# Maturing a Minibinder Against a HIT Family Protein, One Mutant at a Time

The target was a HIT family protein from Actinomycetes, possibly a single domain of it. HIT proteins are named for their histidine triad motif. The binder was a minibinder of 90 residues.

Target sequence: MDVIHDVPAQAECVFCEIIAGRAPAAVVREWPEVIAIRPLHPVTPGHTLVIPHAHVADVGTDPAVSARTMAAAAQLAGELASANVITSRGAAATQTVRHLHLHVVPRRRGDGLPLPWTPQRTARQTGGTR

Starting binder: QISYDEALRRAKRVKRLLLQLYGEDGFGDDGEQGAEERERVVEEQLEIFLRRVIRELPDDPEEIRRRFEENEIDRDLAELVLRVFREVKR

This is the structural model for those sequences.
């Protein structure tokens, strides 16, 4: 059978395993080549991860896949009064899973979630990295 | 349909994958409380997976304990598997 030219993604990719049905996830919505799931630790109510079936590392790896993923994320964002769509490339941007995913993060006035151009919290010493 | 060895290997792998998924969000930096919350959330999701898999295994708790060492199951995972096994099989 030579219909499939691309090699399937590595078995140790959590998103590939979720898409294949081998790892659990709370599925919010599905498209033919994209899935939306609820993260285990949502930062705001309604936070979703929008993930292409294709195993590409990040937003810069395959623009056509990124465009289709963004189109799906845009449908979710369009259903919200306010939202950010965020994706990260590379460890300096805090990416740890090297399979493209877009965060759709619902926003509300006063929710306190920082962005690069907003003032950072002065009480940011709740633990973790220094 | 699947062997004990394969089920336990899958449980180990799923735990690792769930830890990957939890770490990707990056916004919840709670130190010690964050580590406890992560463990709790990962355990809840792993338990859901285990209930499905264990339901399809024979009712032989001694066999599953014997398999822990063959699959290098860590202690916390072994305790969870045994707890779920007891709940599912009775």
């Amino acid at each position: 059978m030579d219909v499939i030219h691309d090699v399937p993604a590595q078995a140790e990719c959590v998103f590939c395993e979720i898409i294949a049905g081998r790892a659990p996830a709370a599925v919010v919505r599905e498209w033919p080549e994209v899935i939306a799931i609820r993260p285990l630790h949502p930062v705001t109510p309604g936070h979703t991860l929008v993930i292409p079936h294709a195993h590409v590392a990040d937003v810069g790896t395959d623009p056509a896949v990124s465009a289709r993923t963004m189109a799906a994320a845009a449908q979710l964002a369009g259903e919200l009064a306010s939202a950010n769509v965020i994706t990260s490339r590379g460890a300096a941007a805090t990416q740890t899973v090297r399979h493209l995913h877009l965060h759709v993060v619902p926003r509300r006035r006063g929710d306190g979630l920082p962005l690069p151009w907003t003032p950072q919290r002065t009480a940011r010493q709740t633990g973790g990295t220094r | 349909q699947i062997s004990y060895d394969e089920a336990l290997r899958r449980a180990k792998r799923v735990k690792r994958l769930l830890l990957q998924l939890y770490g990707e969000d990056g916004f919840g930096d709670d130190g010690e409380q964050g580590a406890e919350e992560r463990e709790r959330v990962v355990e809840e999701q792993l338990e859901i997976f285990l209930r499905r898999v264990i339901r399809e295994l024979p009712d032989d708790p001694e066999e599953i304990r014997r398999r822990f060492e063959e699959n290098e199951i860590d202690r916390d995972l072994a305790e969870l598997v045994l707890r779920v096994f007891r709940e599912v099989k009775r």

Everything below, structures and outcomes alike, was computed rather than measured: a model judged each interface, and no binding was tested.

In the modelled starting complex, the binder's helix 1 supplied most of the contacts. R13 and R16 formed salt bridges with the target's E17 and E12. Farther along, L17, Q20 and L21 covered the target's V14 and its neighbors, and Y22 sat on the target's L40 and H41. In the loop after helix 1, E24 bonded with the target's T96, V97 and H101, while D25 reached H41. From helix 2, V41 and Q45 rested on L40.

Each mutant was built on the baseline, meaning the best design so far, and compared with it.

## 1. Q20R

Q20R and binding to the target: predicted direction, steeply downward. The baseline was unchanged. Position 20 is in the binder's helix 1, where Q20 had hydrogen-bonded to the backbone of the target's E12 and V14 and packed against V14 and V97. With R20 the model gave no placement reliable enough to read contacts from. Arginine is larger and charged, so it may not have suited a spot that held a neutral glutamine.

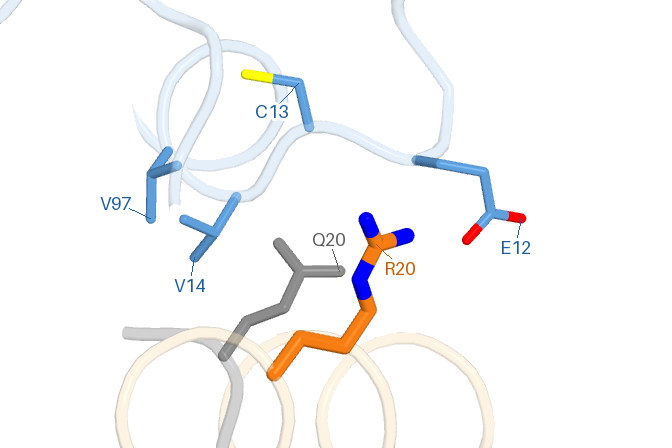
Q20R, with the old side chain in gray, the new one in orange, and the target's E12, C13, V14 and V97 in blue. Here and below, any dashes link polar atoms that lie close in one sampled model; only those that persist from model to model count as bonds in the text.

## 2. G23D

Tried G23D; binding to the target rose by a wide margin, per the model, and the mutant became the baseline. Position 23 lies at the end of the binder's helix 1. G23 had made only marginal contact with the target's T96, and D23 made no lasting contact at all. Elsewhere, the binder's I48 began to pack against the target's P24. That single new contact hardly accounts for so large a predicted gain, which remains unexplained.

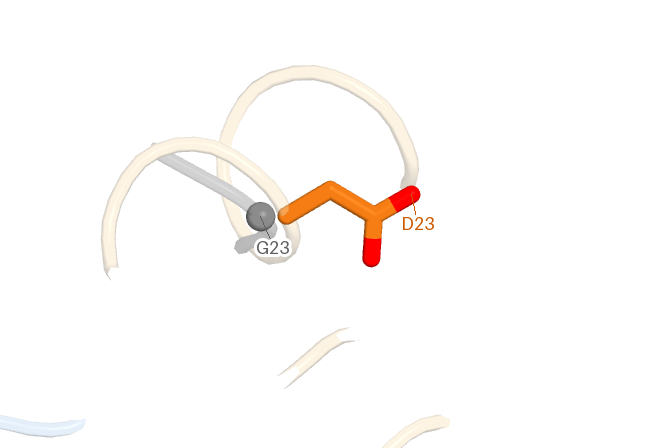
G23D on the binder, with no target residue close enough to be drawn.

## 3. F27I/Q45M

The model suggested that F27I/Q45M left affinity for the target higher than before, and the pair was carried forward. In the loop, F27 had lacked a steady contact in the baseline, whereas I27 packed on the target's H41 and V43. In helix 2, Q45 had touched L40; M45 covered P24, A25 and L40. The binder's D25 also took over bonding to T96 and gained a bond to H101, as E24 let go of T96 and V97. Methionine's greasier side chain probably suited the nonpolar patch, but the two mutations were not separated here.

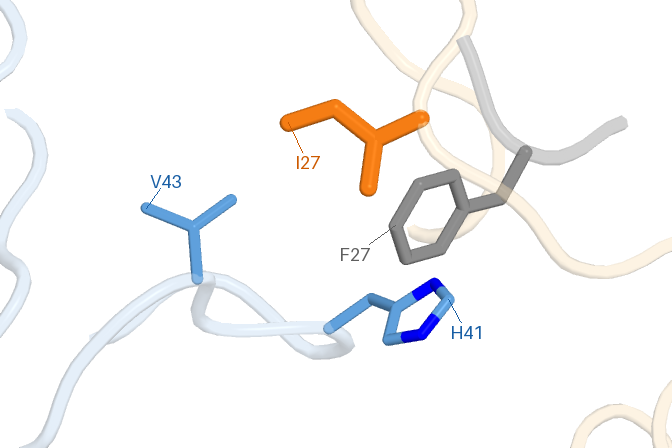
F27I, shown with the target's H41 and V43.

## 4. L18V

With L18V, the binder was expected to bind less tightly, and the baseline stayed in place. L18, in helix 1, packed against the target's P24, and V18 still did. Valine is the smaller side chain, so it may simply have filled the space less well.

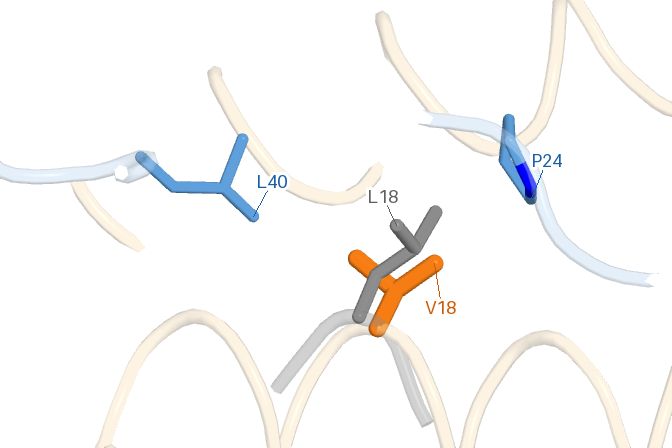
L18V, shown with the target's P24 and L40.

## 5. V14I

Relative to the baseline, V14I seemed to leave predicted complex formation with the target unaffected, and it was not adopted. Near the start of helix 1, V14 had packed on the target's P24, while I14 packed on the adjacent A23. One aliphatic side chain replaced another and one small nonpolar contact replaced another, which fits a neutral result.

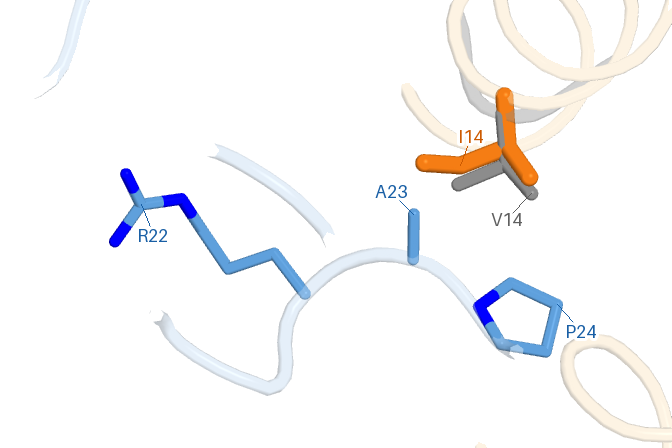
V14I, shown with the target's R22, A23 and P24.

## 6. Y22A

Now, when it came to Y22A, predicted binding to the target got worse, so the baseline stood. Y22, late in helix 1, had packed on the target's L40 and H41; A22 only grazed L40. In the neighboring loop, D25 lost its bonds to T96 and H101, and E24 bonded to T96 instead. Alanine has no aromatic ring to cover L40 and H41, a likely part of the loss.

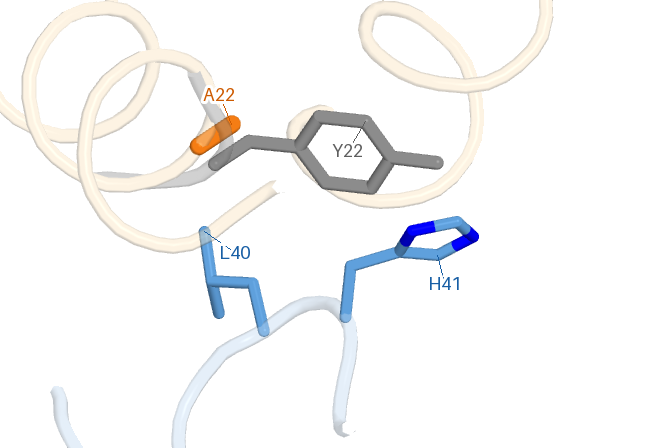
Y22A, shown with the target's L40 and H41.

## 7. R16K

R16K and binding to the target: predicted direction, none. The baseline was kept. In helix 1, R16 had held a salt bridge with the target's E12, and K16 scarcely reached that residue. Meanwhile the binder's Y22 gained a hydrogen bond to H41, and D25 packed on H101. Those gains may have offset the lost salt bridge.

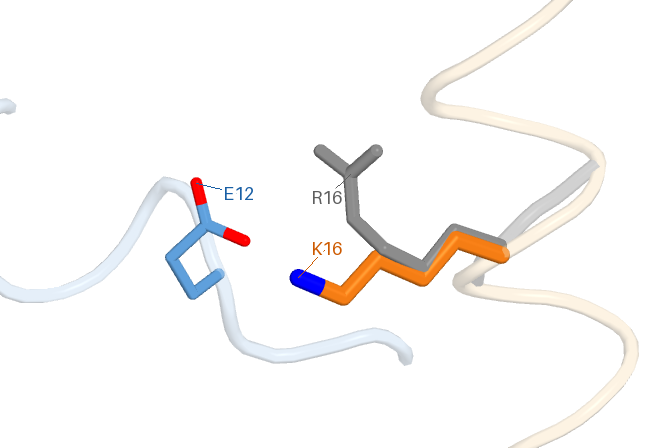
R16K, shown with the target's E12.

## 8. V14I/Q20D/L21Y/E24T

Tried V14I/Q20D/L21Y/E24T; binding to the target rose, per the model, and all four mutations entered the baseline. The biggest change in contacts was at position 21 in helix 1. L21 had packed on the target's V14, F15 and L40. Y21 covered V14, I18, A25, I37, R38, P39 and L40, and its side chain hydrogen-bonded to the backbone of R38. I14 moved from P24 to A23, as it had alone. D20 gave up Q20's bonds to the backbone of E12 and V14, keeping only slight contact with V14 and V97. In the loop, E24 had packed on L49, and T24 packed on H101. Tyrosine's large aromatic ring offers a plausible reason for the gain, though this mutant could not assign credit among the four.

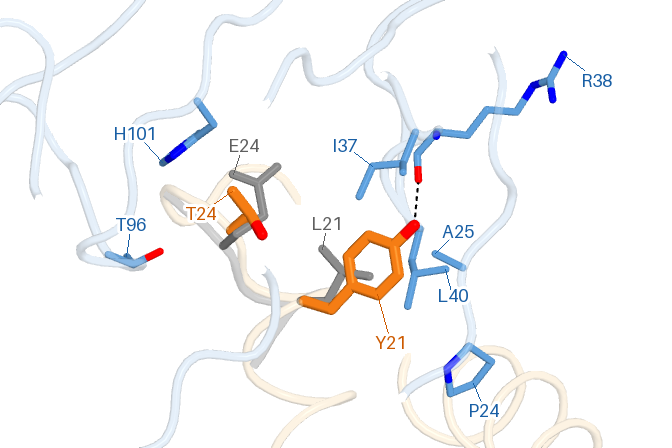
L21Y and E24T, shown with the target's P24, A25, I37, R38, L40, T96 and H101.

## 9. I27F

The model suggested that I27F left affinity for the target where it was, and the baseline kept I27. This loop residue had packed on the target's H41 and V43; F27 turned to H103 instead. The binder's R13 also lost its packing on E17 and came near the like-charged R22. Both side chains are hydrophobic, and each found a partner, which may be why little changed.

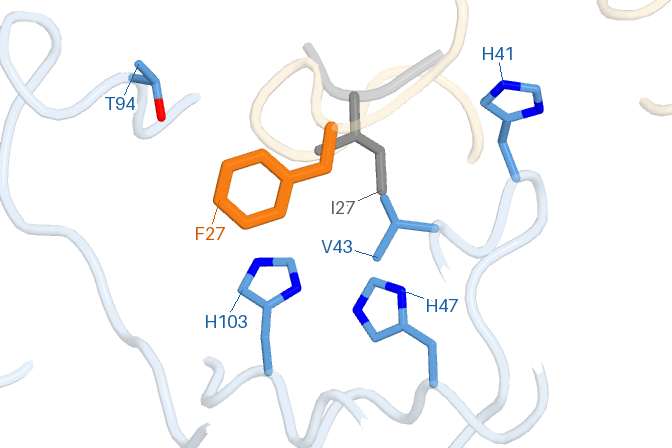
I27F, shown with the target's H41, V43, H47, T94 and H103.

## 10. R52W

With R52W, the binder was expected to bind far less tightly, and the baseline remained. R52, in helix 2, had only brushed the target's G21 and R22, and W52 made no steady contact. So little contact was lost that the size of the predicted drop goes unexplained.

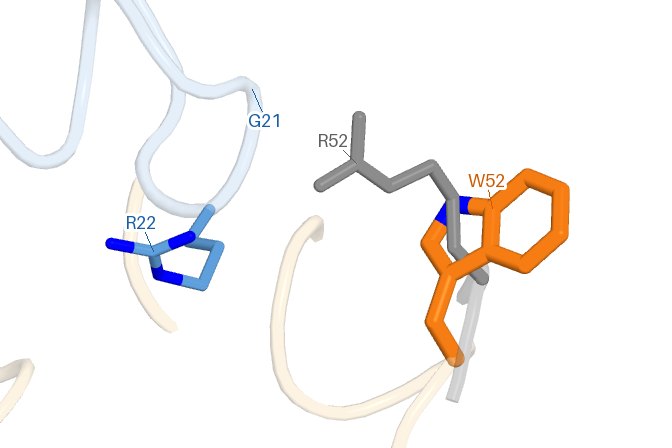
R52W, shown with the target's G21 and R22.

## 11. R13P/Y21L

Relative to the baseline, R13P/Y21L seemed to disfavor predicted complex formation with the target, and it was set aside. Both positions are in helix 1. R13 had packed on the target's E17 and formed a salt bridge with it; P13 did neither. L21 kept V14, I18 and L40 but lost A25, I37, R38 and P39, along with the bond to R38's backbone. Proline cannot carry arginine's charge, and leucine lacks tyrosine's ring and hydroxyl, so either change could have contributed.

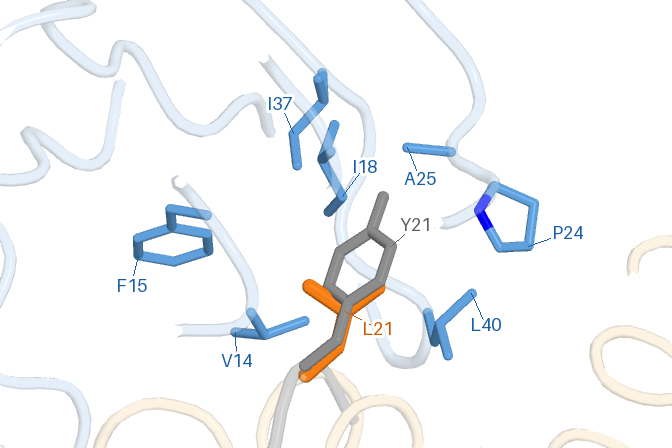
Y21L, shown with the target's V14, F15, I18, P24, A25, I37 and L40.

## 12. I14V/Y22F/M45F/R52F

Now, when it came to I14V/Y22F/M45F/R52F, predicted binding to the target got much worse, and the baseline held. In helix 1, I14 had packed on the target's A23, while V14 only skimmed R22 and P24. F22 still packed on L40 and H41 but, lacking a hydroxyl, lost Y22's hydrogen bond to H41. In helix 2, F45 kept M45's contacts with P24, A25 and L40, and F52 lost R52's faint touch on G21 and R22. The four effects cannot be separated.

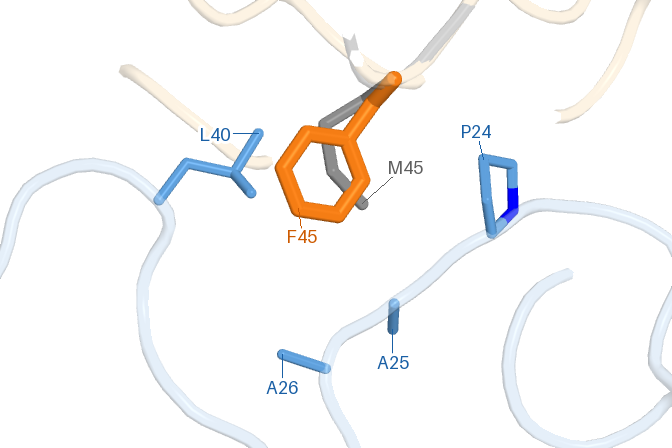
M45F, shown with the target's P24, A25, A26 and L40.

## 13. Y22D

Y22D and binding to the target: predicted direction, steeply downward. The baseline was retained. In helix 1, Y22 had packed on the target's L40 and H41 and hydrogen-bonded to H41. D22 met T96 instead, and the whole binder shifted. Y21 lost I18, A25 and I37, while D23 picked up P39, L40 and L49. A small, charged aspartate is a poor substitute for an aromatic ring over L40, which may be why the original placement was lost.

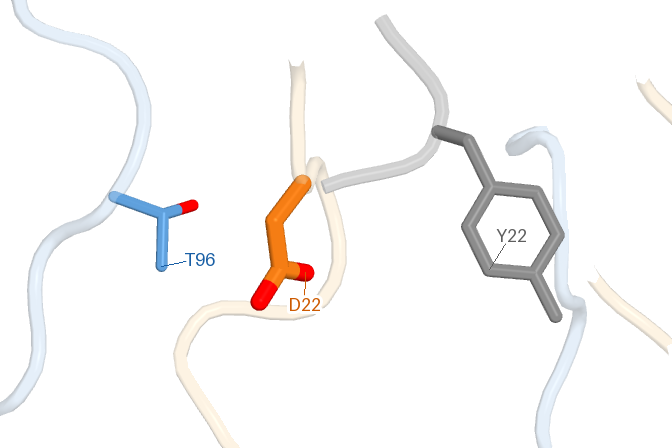
Y22D, with the old binder laid onto the new pose, shown with the target's T96.

## 14. Y21I/G28E

Tried Y21I/G28E; binding to the target dropped heavily, per the model, and the baseline was unchanged. Y21, in helix 1, had its broad contacts from the target's V14 to L40, while G28, in the loop, barely met H41. The model could not place this mutant with confidence, so its new contacts are unknown. Isoleucine has neither ring nor hydroxyl, a possible factor, but G28E was never tested alone.

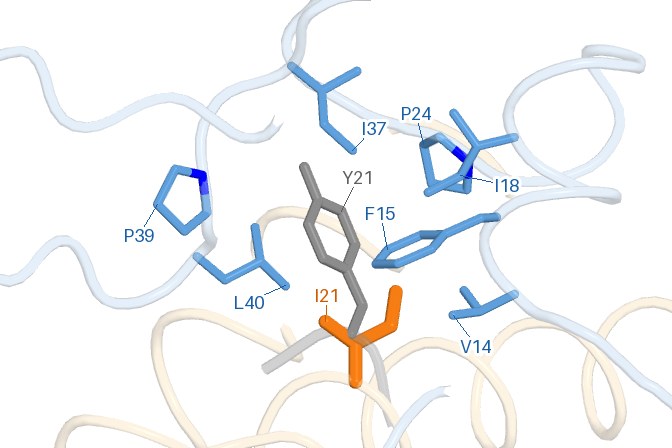
Y21I, laid onto the earlier design's pose, shown with the target's V14, F15, I18, P24, I37, P39 and L40.

## 15. L17Y/Y22I/F49V/R52D

The model suggested that L17Y/Y22I/F49V/R52D left affinity for the target much lower than before, so nothing was carried forward. In helix 1, L17 had packed on the target's E12, V14 and E17, and Y22 had held L40 and H41. In helix 2, F49 had packed on P24, and R52 had lightly touched G21 and R22. No trustworthy placement emerged. Losing the aromatic ring at 22 may have hurt, but four simultaneous changes leave the cause open.

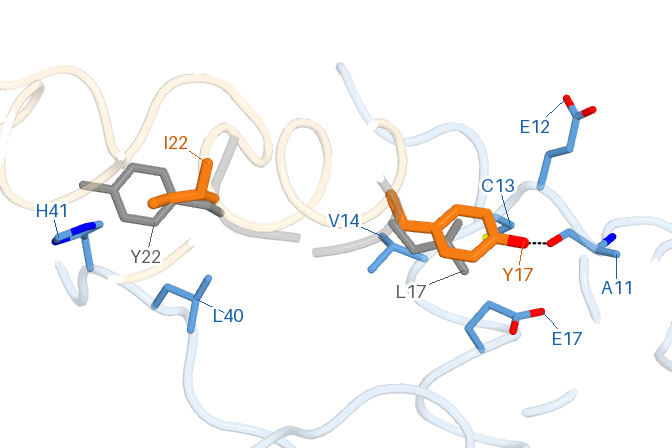
L17Y and Y22I, shown with the target's A11, E12, C13, V14, E17, L40 and H41.

## 16. L18Y

With L18Y, the binder was expected to bind far less tightly, and the baseline kept L18. This helix 1 residue had packed on the target's P24. Y18 did too, and added a hydrogen bond to P24's backbone. Yet I14 lost A23, L17 lost E17 and M45 lost A25. The bulkier tyrosine may have pushed its neighbors out of place.

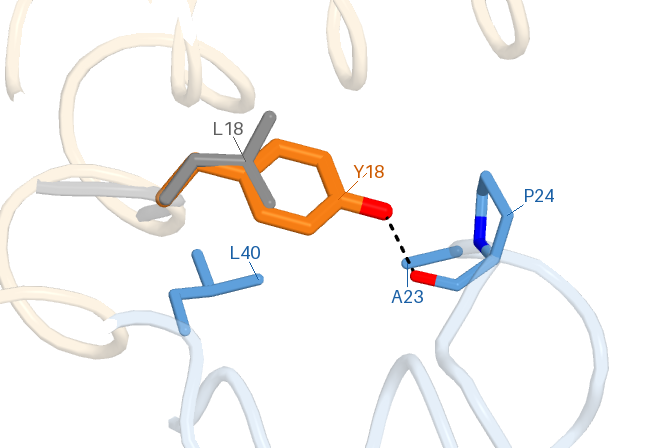
L18Y, shown with the target's A23, P24 and L40.

## 17. D25H/G28S/V41Y/M45V

Relative to the baseline, D25H/G28S/V41Y/M45V seemed to strongly disfavor predicted complex formation with the target, and the baseline stood. In the loop, D25 had bonded with the target's T96, H101 and H103, and G28 had barely met H41. In helix 2, V41 had packed on L40, and M45 on P24, A25 and L40. The mutant had no dependable placement. Histidine lacks aspartate's negative charge, which may matter beside two target histidines, but the blame cannot be divided.

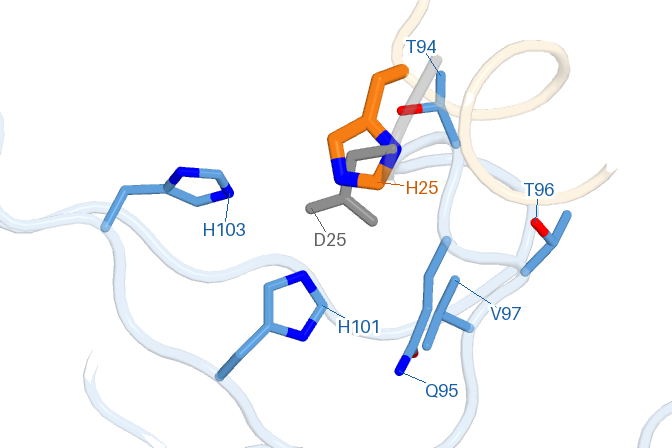
D25H, shown with the target's T94, Q95, T96, V97, H101 and H103.

## 18. Y21V

Now, when it came to Y21V, predicted binding to the target got much worse, and the baseline was kept. In helix 1, Y21 had spanned seven target residues and bonded to R38's backbone. V21 held only V14 and L40, and the binder's I48 lost P24. With no other mutation present, the drop belongs to this position: valine is too small to cover what tyrosine covered.

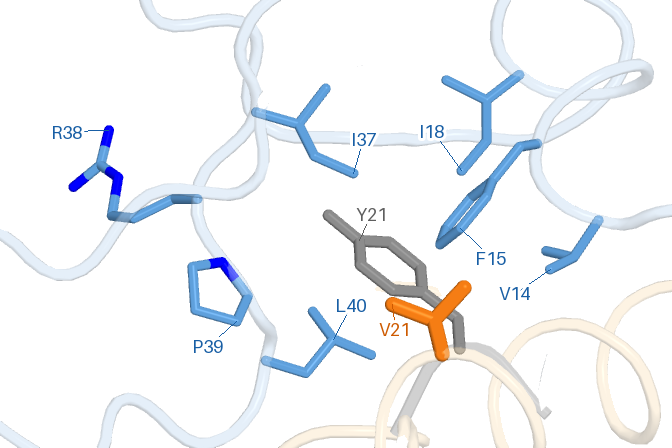
Y21V, shown with the target's V14, F15, I18, I37, R38, P39 and L40.

## 19. Y21V/R52L

Y21V/R52L and binding to the target: predicted direction, steeply downward. The baseline was not replaced. Y21, in helix 1, had the same wide contacts as before, and R52, in helix 2, had only grazed the target's G21 and R22. No reliable placement was found. Y21V alone was already predicted to be costly, so what R52L added is unclear.

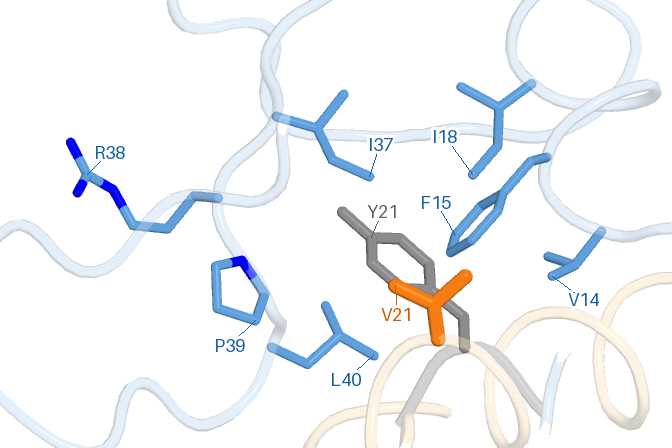
Y21V from the double mutant, shown with the target's V14, F15, I18, I37, R38, P39 and L40.

## The final design

The best design was therefore the mutant from trial 8, carrying V14I, Q20D, L21Y, G23D, E24T, F27I and Q45M relative to the start. It was predicted to bind far better than the starting design, with a confidently modelled interface.

Final binder: QISYDEALRRAKRIKRLLLDYYDTDGIGDDGEQGAEERERVVEEMLEIFLRRVIRELPDDPEEIRRRFEENEIDRDLAELVLRVFREVKR

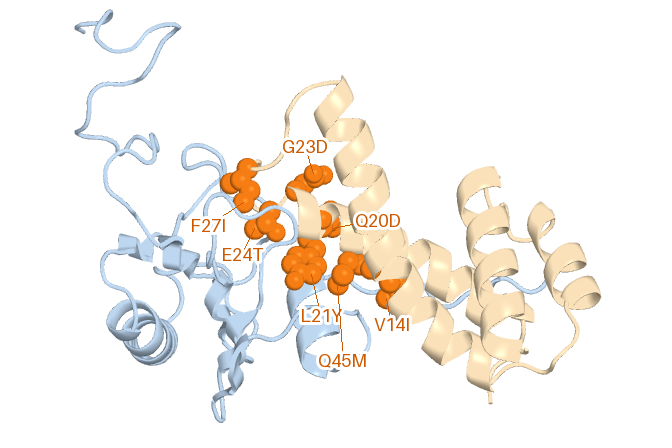
The whole final complex, target in pale blue and binder in pale orange, with side chains that differ from the start as orange spheres.

## What this target wants from a binder

The predictions favor a large aromatic side chain with a hydroxyl at binder position 21, where tyrosine spans the target's V14, I18, A25, I37, R38, P39 and L40. Valine alone was costly there, and leucine and isoleucine fared poorly in combinations. Position 22 also favors tyrosine, over L40 and H41: alanine and aspartate each lowered predicted binding alone, and aspartate did so severely.

Position 18 favors leucine against P24, since both smaller valine and bulkier tyrosine scored worse. Position 14 accepts valine or isoleucine, and position 27 accepts isoleucine or phenylalanine. At position 45, methionine suits the patch formed by P24, A25 and L40, though it was only tested alongside other changes.

Positive charge at 13 and 16 faces the target's E17 and E12, but lysine served about as well as arginine at 16, and 13 was changed only in a pair. D25 is worth keeping for its bonds to T96, H101 and H103, with the caution that it was never tested alone. Arginine at 20 is best avoided, while aspartate was tolerated there within a successful combination.

Two lessons rest on outcomes more than contacts. Aspartate at 23 was strongly favored, and tryptophan at 52 strongly disfavored, although neither position touches the target much. Contacts are a useful guide here, but an incomplete one.